The starting design was a nanobody of 116 residues, set against a bacterial Roadblock/LC7 domain-containing protein. A structure prediction model generated every structure and binding outcome described here; none was measured.

Target sequence: MRRTDLPEFVGALEAPVERFAREAGLRLVLLINESGQVLAQRGFARALDVMGVASLGAGIQASSQALAVMLGERGFSHLHQGGAASQVFIGPFRTPAENLIVIAVFGEDSSLGLVQVFFGEFTGEVSRLPGWSAVRPTSDARAFERDLNAGLENLFGGASA

Starting nanobody: QVQLQESGGGLVQPGGSLRLSCAASGDVSSILAVGWYRQSPGKQRELVATISSRGTTYHVYSVKGRFTISRENAKNAWYLQMNSLKPEDTGVYYCHAVLRSRPRSWGQGTQVTVSS

Residues are numbered sequentially along each chain, not by an antibody scheme. The nanobody's CDR2 lay along a target helix, with T50, S52, T56 and Y58 covering target G113, Q116, V117, F118 and E121. Binder S52 and T56 hydrogen-bonded to target E121, and binder R54 formed salt bridges with target E23 and E121. In CDR1, L32 met target E23 and A33 met target F118. In CDR3, V98 rested on target L114, and R104 reached target D109 in a loop.

Each mutant was made from, and compared with, the best design so far, called the parent.

## Mutant 1: R100Y+S101T

In CDR3, R100 only grazed target R22, and S101 made no lasting contact. The double mutant was predicted to bind more tightly and became the parent. Y100 still only grazed R22, T101 stayed clear, and binder A33 lost touch with target F118. Removing a positive charge near a target arginine may have helped, but the contacts did not explain the gain, and neither mutation was tested alone.

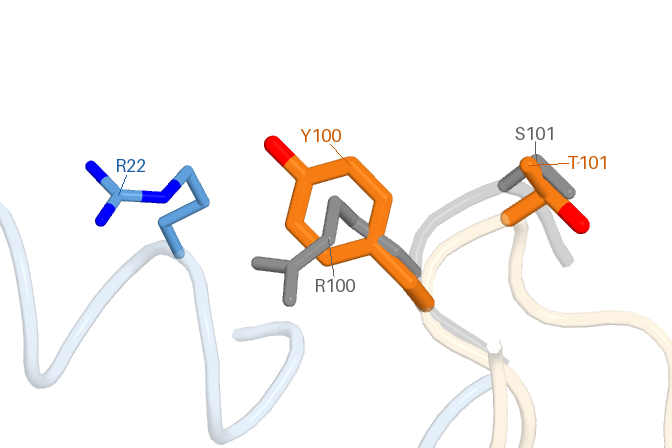
R100Y+S101T near target R22, with old side chains in gray, new ones in orange and target residues in blue. These views use one predicted model apiece and draw its polar contacts as dashes; the discussion ignores those that don't recur across predictions.

## Mutant 2: V34M

V34 in CDR1 had no steady contact with the target. Once it became methionine, the modelled grip was about the same, and the parent was kept. M34 also stayed off the target, which probably explains the indifference.

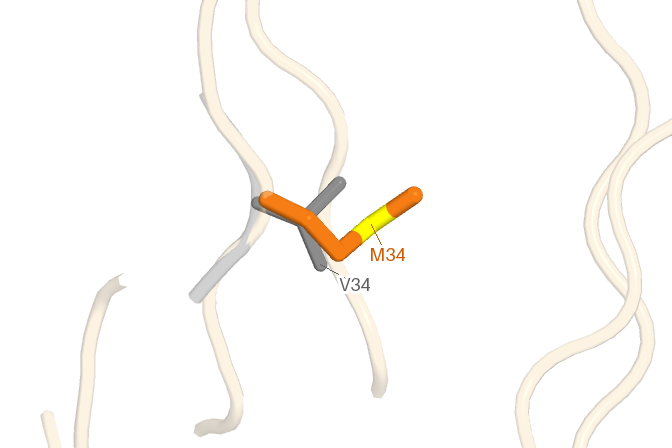
V34M, with no target residue close enough to be drawn.

## Mutant 3: R54Y

R54 in CDR2 paired with target E23 and E121. Tyrosine here yielded a binder predicted to hold far less firmly, and it was discarded. The model could not place it reliably on the target. A neutral ring cannot form salt bridges, so the lost charge was a likely cause.

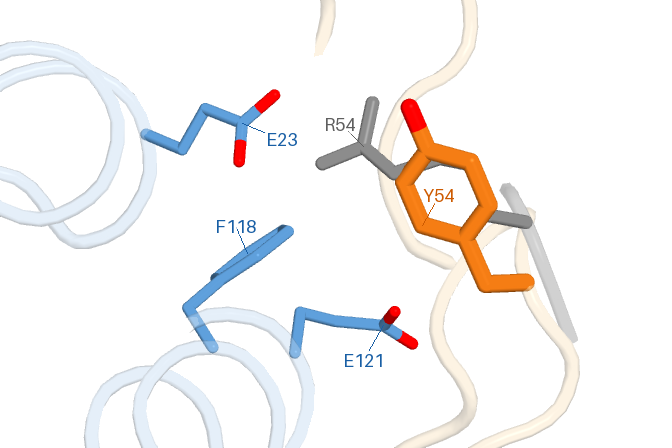
R54Y with target E23, F118 and E121.

## Mutant 4: L32D

L32 in CDR1 lay against target E23 and F118. For the aspartate mutant, predicted affinity fell sharply, and the parent stayed. No dependable pose emerged. Aspartate would offer the F118 ring little nonpolar surface and would probably repel E23.

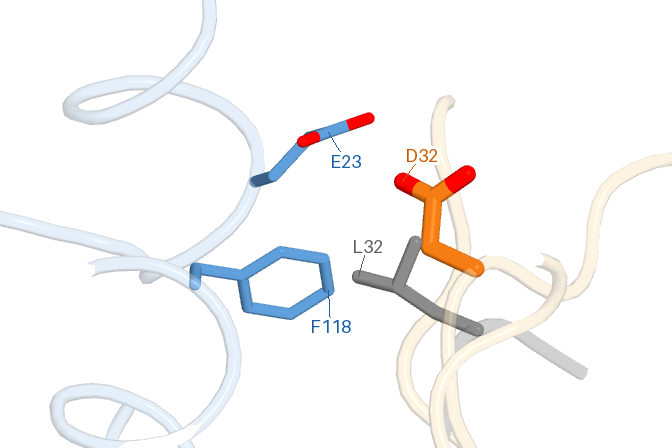
L32D with target E23 and F118.

## Mutant 5: S52K+Y58H

In CDR2, S52 touched target F118 and hydrogen-bonded to E121, while Y58 lay against target Q116. The double mutant was predicted to bind far less tightly and was dropped. Its placement was uncertain. Lysine might seem a good partner for E121, but may have been too long for the space serine occupied. The histidine could also have contributed.

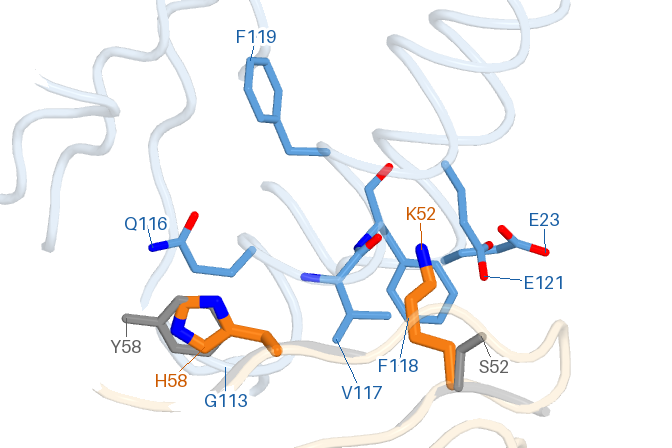
S52K+Y58H laid onto the parent's pose, with target E23, G113, Q116, V117, F118, F119 and E121.

## Mutant 6: T50Y

T50 in CDR2 sat against target G113 and V117. With tyrosine in its place, the computed grip loosened, and the parent was retained. Y50 met target L114 instead of those residues, suggesting that the ring fitted poorly where the short threonine had sat.

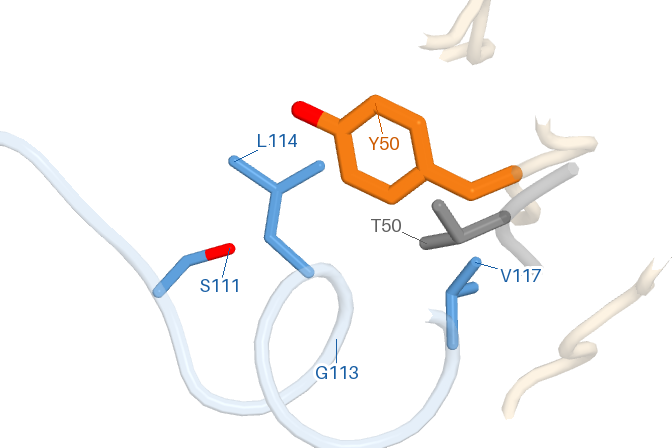
T50Y with target S111, G113, L114 and V117.

## Mutant 7: T50V

The same threonine, beside target G113 and V117, was next changed to valine. This yielded a binder predicted to hold about as firmly, so the parent stood. V50 touched target L114 and V117, binder L47 reached target G113, and binder A33 replaced L32 against target F118. Valine resembles threonine in shape, so size seemed to matter more than the hydroxyl.

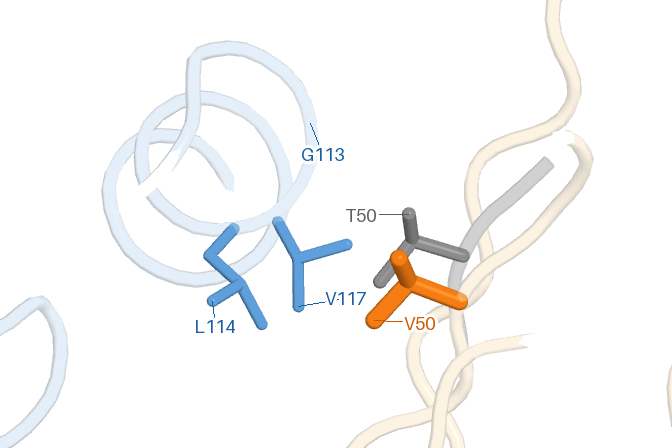
T50V with target G113, L114 and V117.

## Mutant 8: P103E

P103 in CDR3 made no persistent contact with the target. For the glutamate mutant, predicted affinity rose greatly, and it became the parent, carrying R100Y+S101T+P103E. E103 made no steady contact either, so the contacts left the gain unexplained. Proline restricts the backbone, and replacing it may have let the loop settle more favorably.

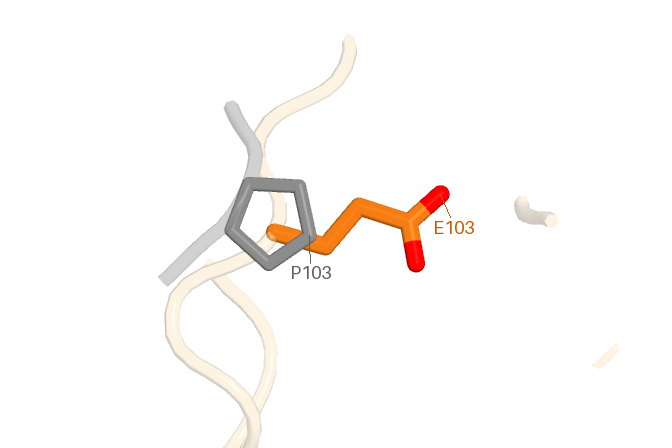
P103E, with no target residue near enough to be shown.

## Mutant 9: T50Y

T50 still touched target G113 and V117 in the new parent, and tyrosine was tried again. The mutant was predicted to bind less tightly and was set aside. This time Y50 reached target G113, L114 and V117, and binder Y58 also met V117. Wider contact did not mean a better fit; the ring may have crowded the helix.

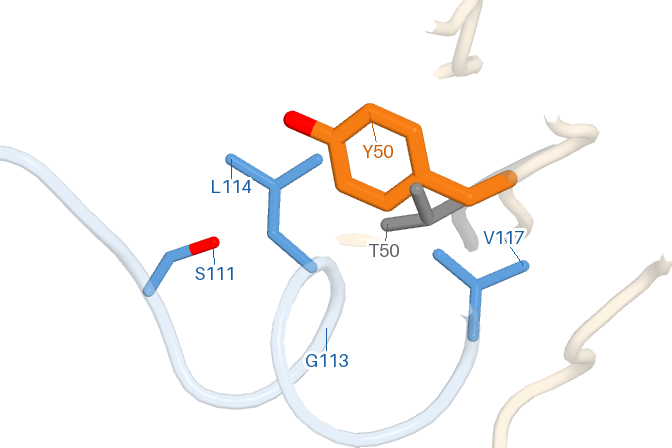
T50Y in the new parent, with target S111, G113, L114 and V117.

## Mutant 10: R54S+Y58I

R54 bridged target E23 and E121, and Y58 covered target G113 and Q116. Once both were replaced, the modelled grip was far looser, and the parent was kept. S54 had a hydrogen bond to E121 but no salt bridges, and I58 touched target Q116 and V117. Binder L32 lost target E23, while binder R104 gained a hydrogen bond to the backbone of target S110. The missing charge was a plausible cause, though Y58I could not be excluded.

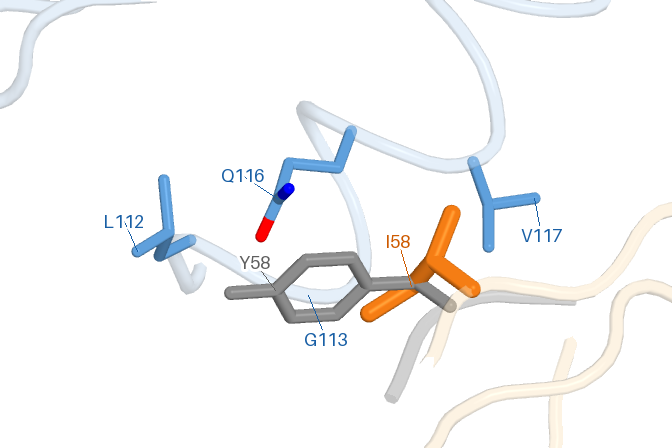
Y58I with target L112, G113, Q116 and V117.

## Mutant 11: L32W

L32 rested against target E23 and F118. Tryptophan yielded a binder expected to grip far less firmly, and it was not retained. W32 kept both partners, but binder R102 in CDR3 exchanged its hydrogen bonds to the backbone of target E23 and D109 for bonding to that of R22. The large ring may have disturbed the seating of CDR3.

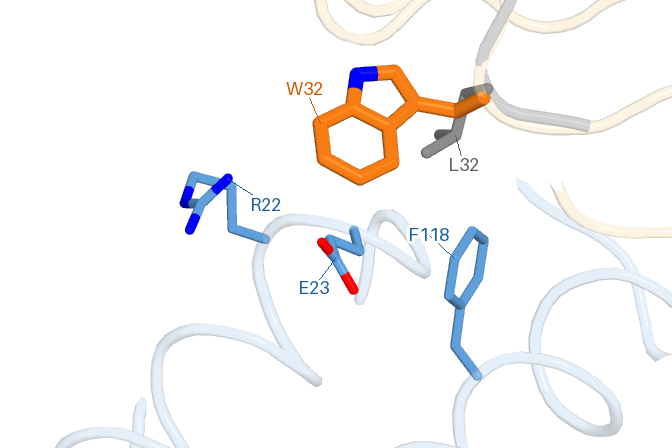
L32W with target R22, E23 and F118.

## Mutant 12: Y58F

Y58 lay over target G113 and Q116. For the phenylalanine mutant, predicted affinity stayed about level, and the parent remained. F58 kept the same contacts, so the hydroxyl appeared dispensable. Glycine has no side chain and leaves a flat patch of helix that either ring could cover.

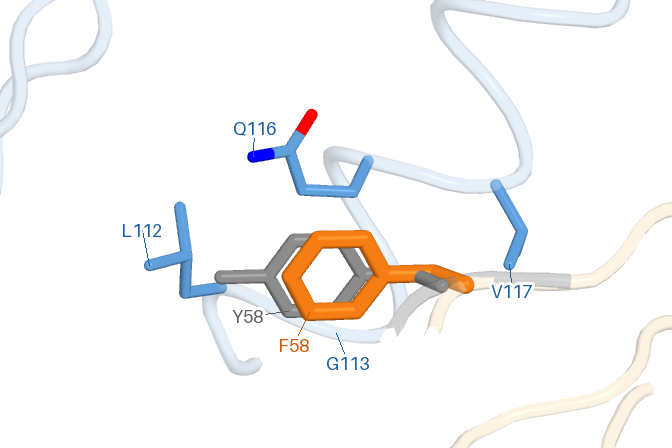
Y58F with target L112, G113, Q116 and V117.

## Mutant 13: S52F

S52 nestled against target V117 and F118 and hydrogen-bonded to E121. The phenylalanine mutant was predicted to bind far less tightly and was discarded. The model found no convincing way to seat it. Despite the hydrophobic neighbors, the ring probably lacked room, and it could not replace the hydrogen bond.

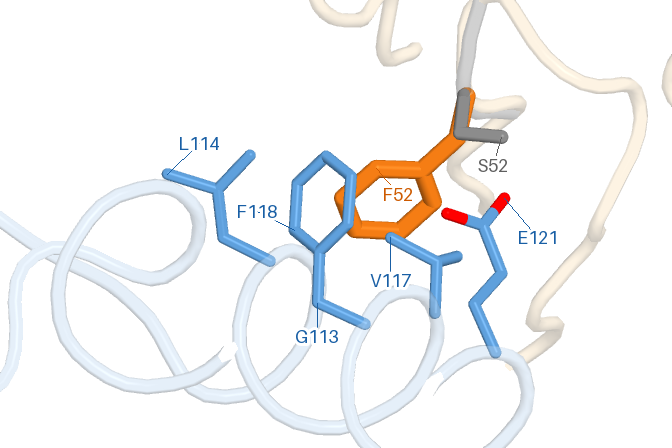
S52F laid onto the parent's pose, with target G113, L114, V117, F118 and E121.

## Mutant 14: R102H+R104T

In CDR3, R102 hydrogen-bonded to the backbone of target E23 and D109, while R104 lay against D109 and bonded to its backbone. Once both were changed, the computed grip was about as tight, and the parent was kept. H102 bonded to the backbone of target R22 and E23, and T104 lost touch with the target. The D109 contacts thus seemed replaceable, although opposing effects of the mutations could have cancelled.

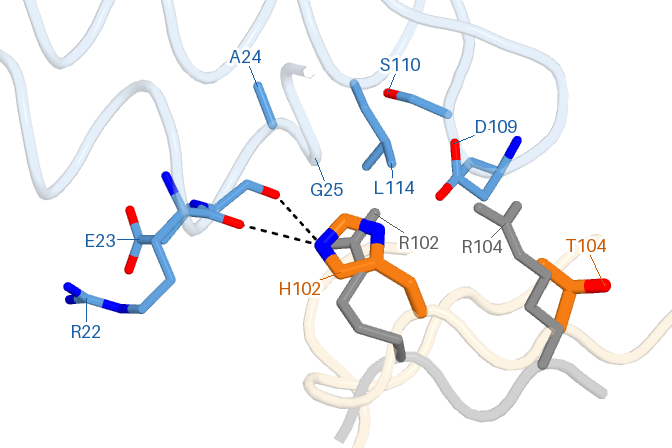
R102H+R104T with target R22, E23, A24, G25, D109, S110 and L114.

## Mutant 15: R102Y

R102, bonded to the backbone of target E23 and D109, was now changed alone. Tyrosine yielded a binder predicted to hold far less firmly, and it was dropped. Y102 bonded to the backbone of target R22, E23 and G25 and leaned on G25, while binder R104 no longer lay against target D109. These contacts did not readily explain the fall, since the previous mutant had also given up D109. Tyrosine may have fitted less easily than the smaller histidine or the flexible arginine.

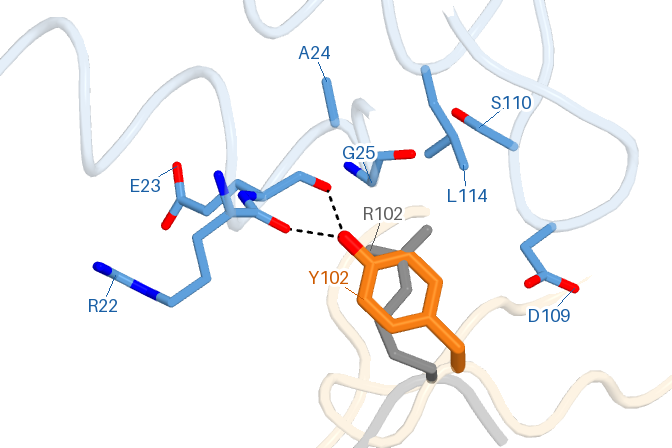
R102Y with target R22, E23, A24, G25, D109, S110 and L114.

## Mutant 16: R54G

R54, the partner of target E23 and E121, was reduced to glycine. For this mutant, predicted affinity fell steeply, and the parent stayed. G54 scarcely reached E121, binder T56 picked up target G120, and binder R104 no longer rested on target D109. Glycine adds no bulk, so the result pointed to the lost salt bridges as the problem shared with tyrosine and serine.

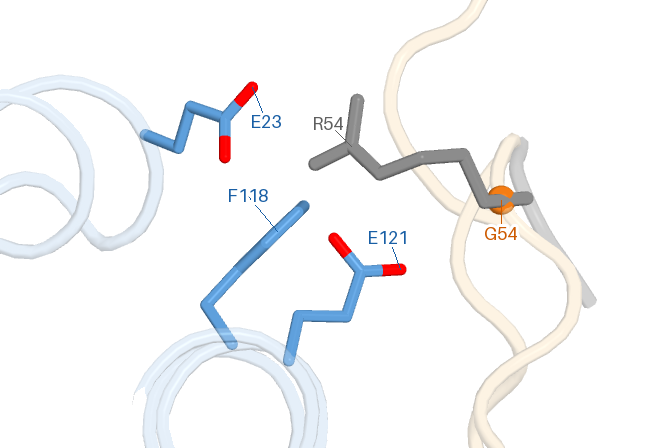
R54G with target E23, F118 and E121.

## Mutant 17: L32F

L32, against target E23 and F118, was changed to phenylalanine. The mutant was predicted to bind far less tightly and was set aside. F32 touched the same residues, so the contacts gave no explanation. As with tryptophan, a rigid ring may have suited the space less well than branched leucine.

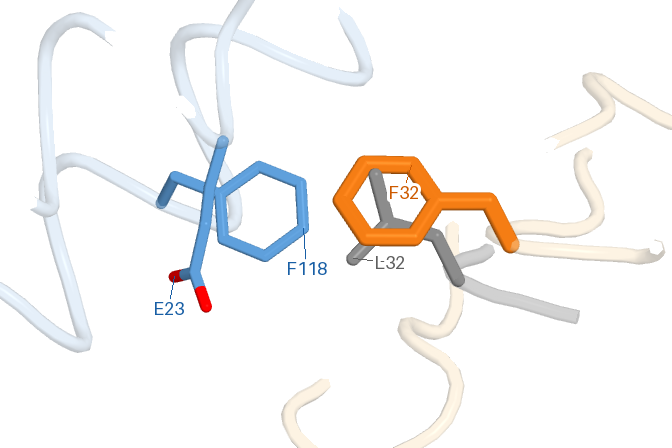
L32F with target E23 and F118.

## Mutant 18: L32Y+R102K

L32 touched target E23 and F118, and R102 bonded to the backbone of target E23 and D109. Once both mutations were made, the modelled grip was far looser, and the parent was kept. Y32 retained its neighbors and added a hydrogen bond to the E23 backbone, whereas K102 made no lasting contact. The loss matched the other aromatic residues at position 32, but lysine's share could not be separated.

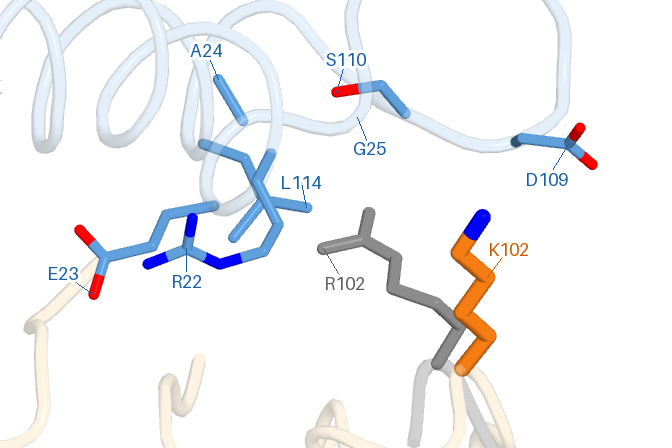
R102K with target R22, E23, A24, G25, D109, S110 and L114.

## The final design

The best design was mutant 8, carrying R100Y+S101T+P103E. It was predicted to bind far better than the start, with a confidently modelled interface.

Final nanobody: QVQLQESGGGLVQPGGSLRLSCAASGDVSSILAVGWYRQSPGKQRELVATISSRGTTYHVYSVKGRFTISRENAKNAWYLQMNSLKPEDTGVYYCHAVLYTRERSWGQGTQVTVSS

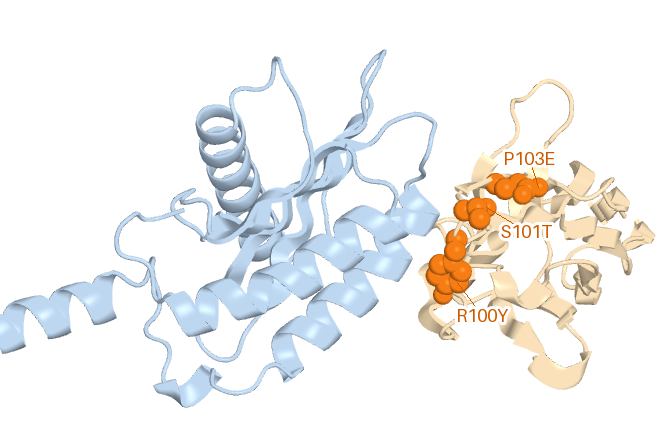
The final complex, with the target in pale blue, the binder in pale orange and side chains that differ from the start as orange spheres.

## What the target wants

The predictions favored a binder that fitted closely along the target helix from G113 to E121 and answered its acidic edge with a positive charge. On the binder, this meant arginine at 54 for target E23 and E121, small serine at 52 beside F118 and E121, and leucine at 32 against E23 and F118. Position 50 accepted threonine or valine, and position 58 tyrosine or phenylalanine. Binder T56 and V98 also contacted the helix but were never varied.

In CDR3, arginine at 102 bonded to the target backbone, and histidine was tolerated there alongside R104T. The predictions preferred glutamate to proline at 103, and Y100 with T101 as a pair, although none of these residues made substantial contact.

They disfavored neutral replacements at 54, aspartate or aromatic rings at 32, bulk at 50 and 52, and tyrosine at 102, even where a larger side chain reached more of the target.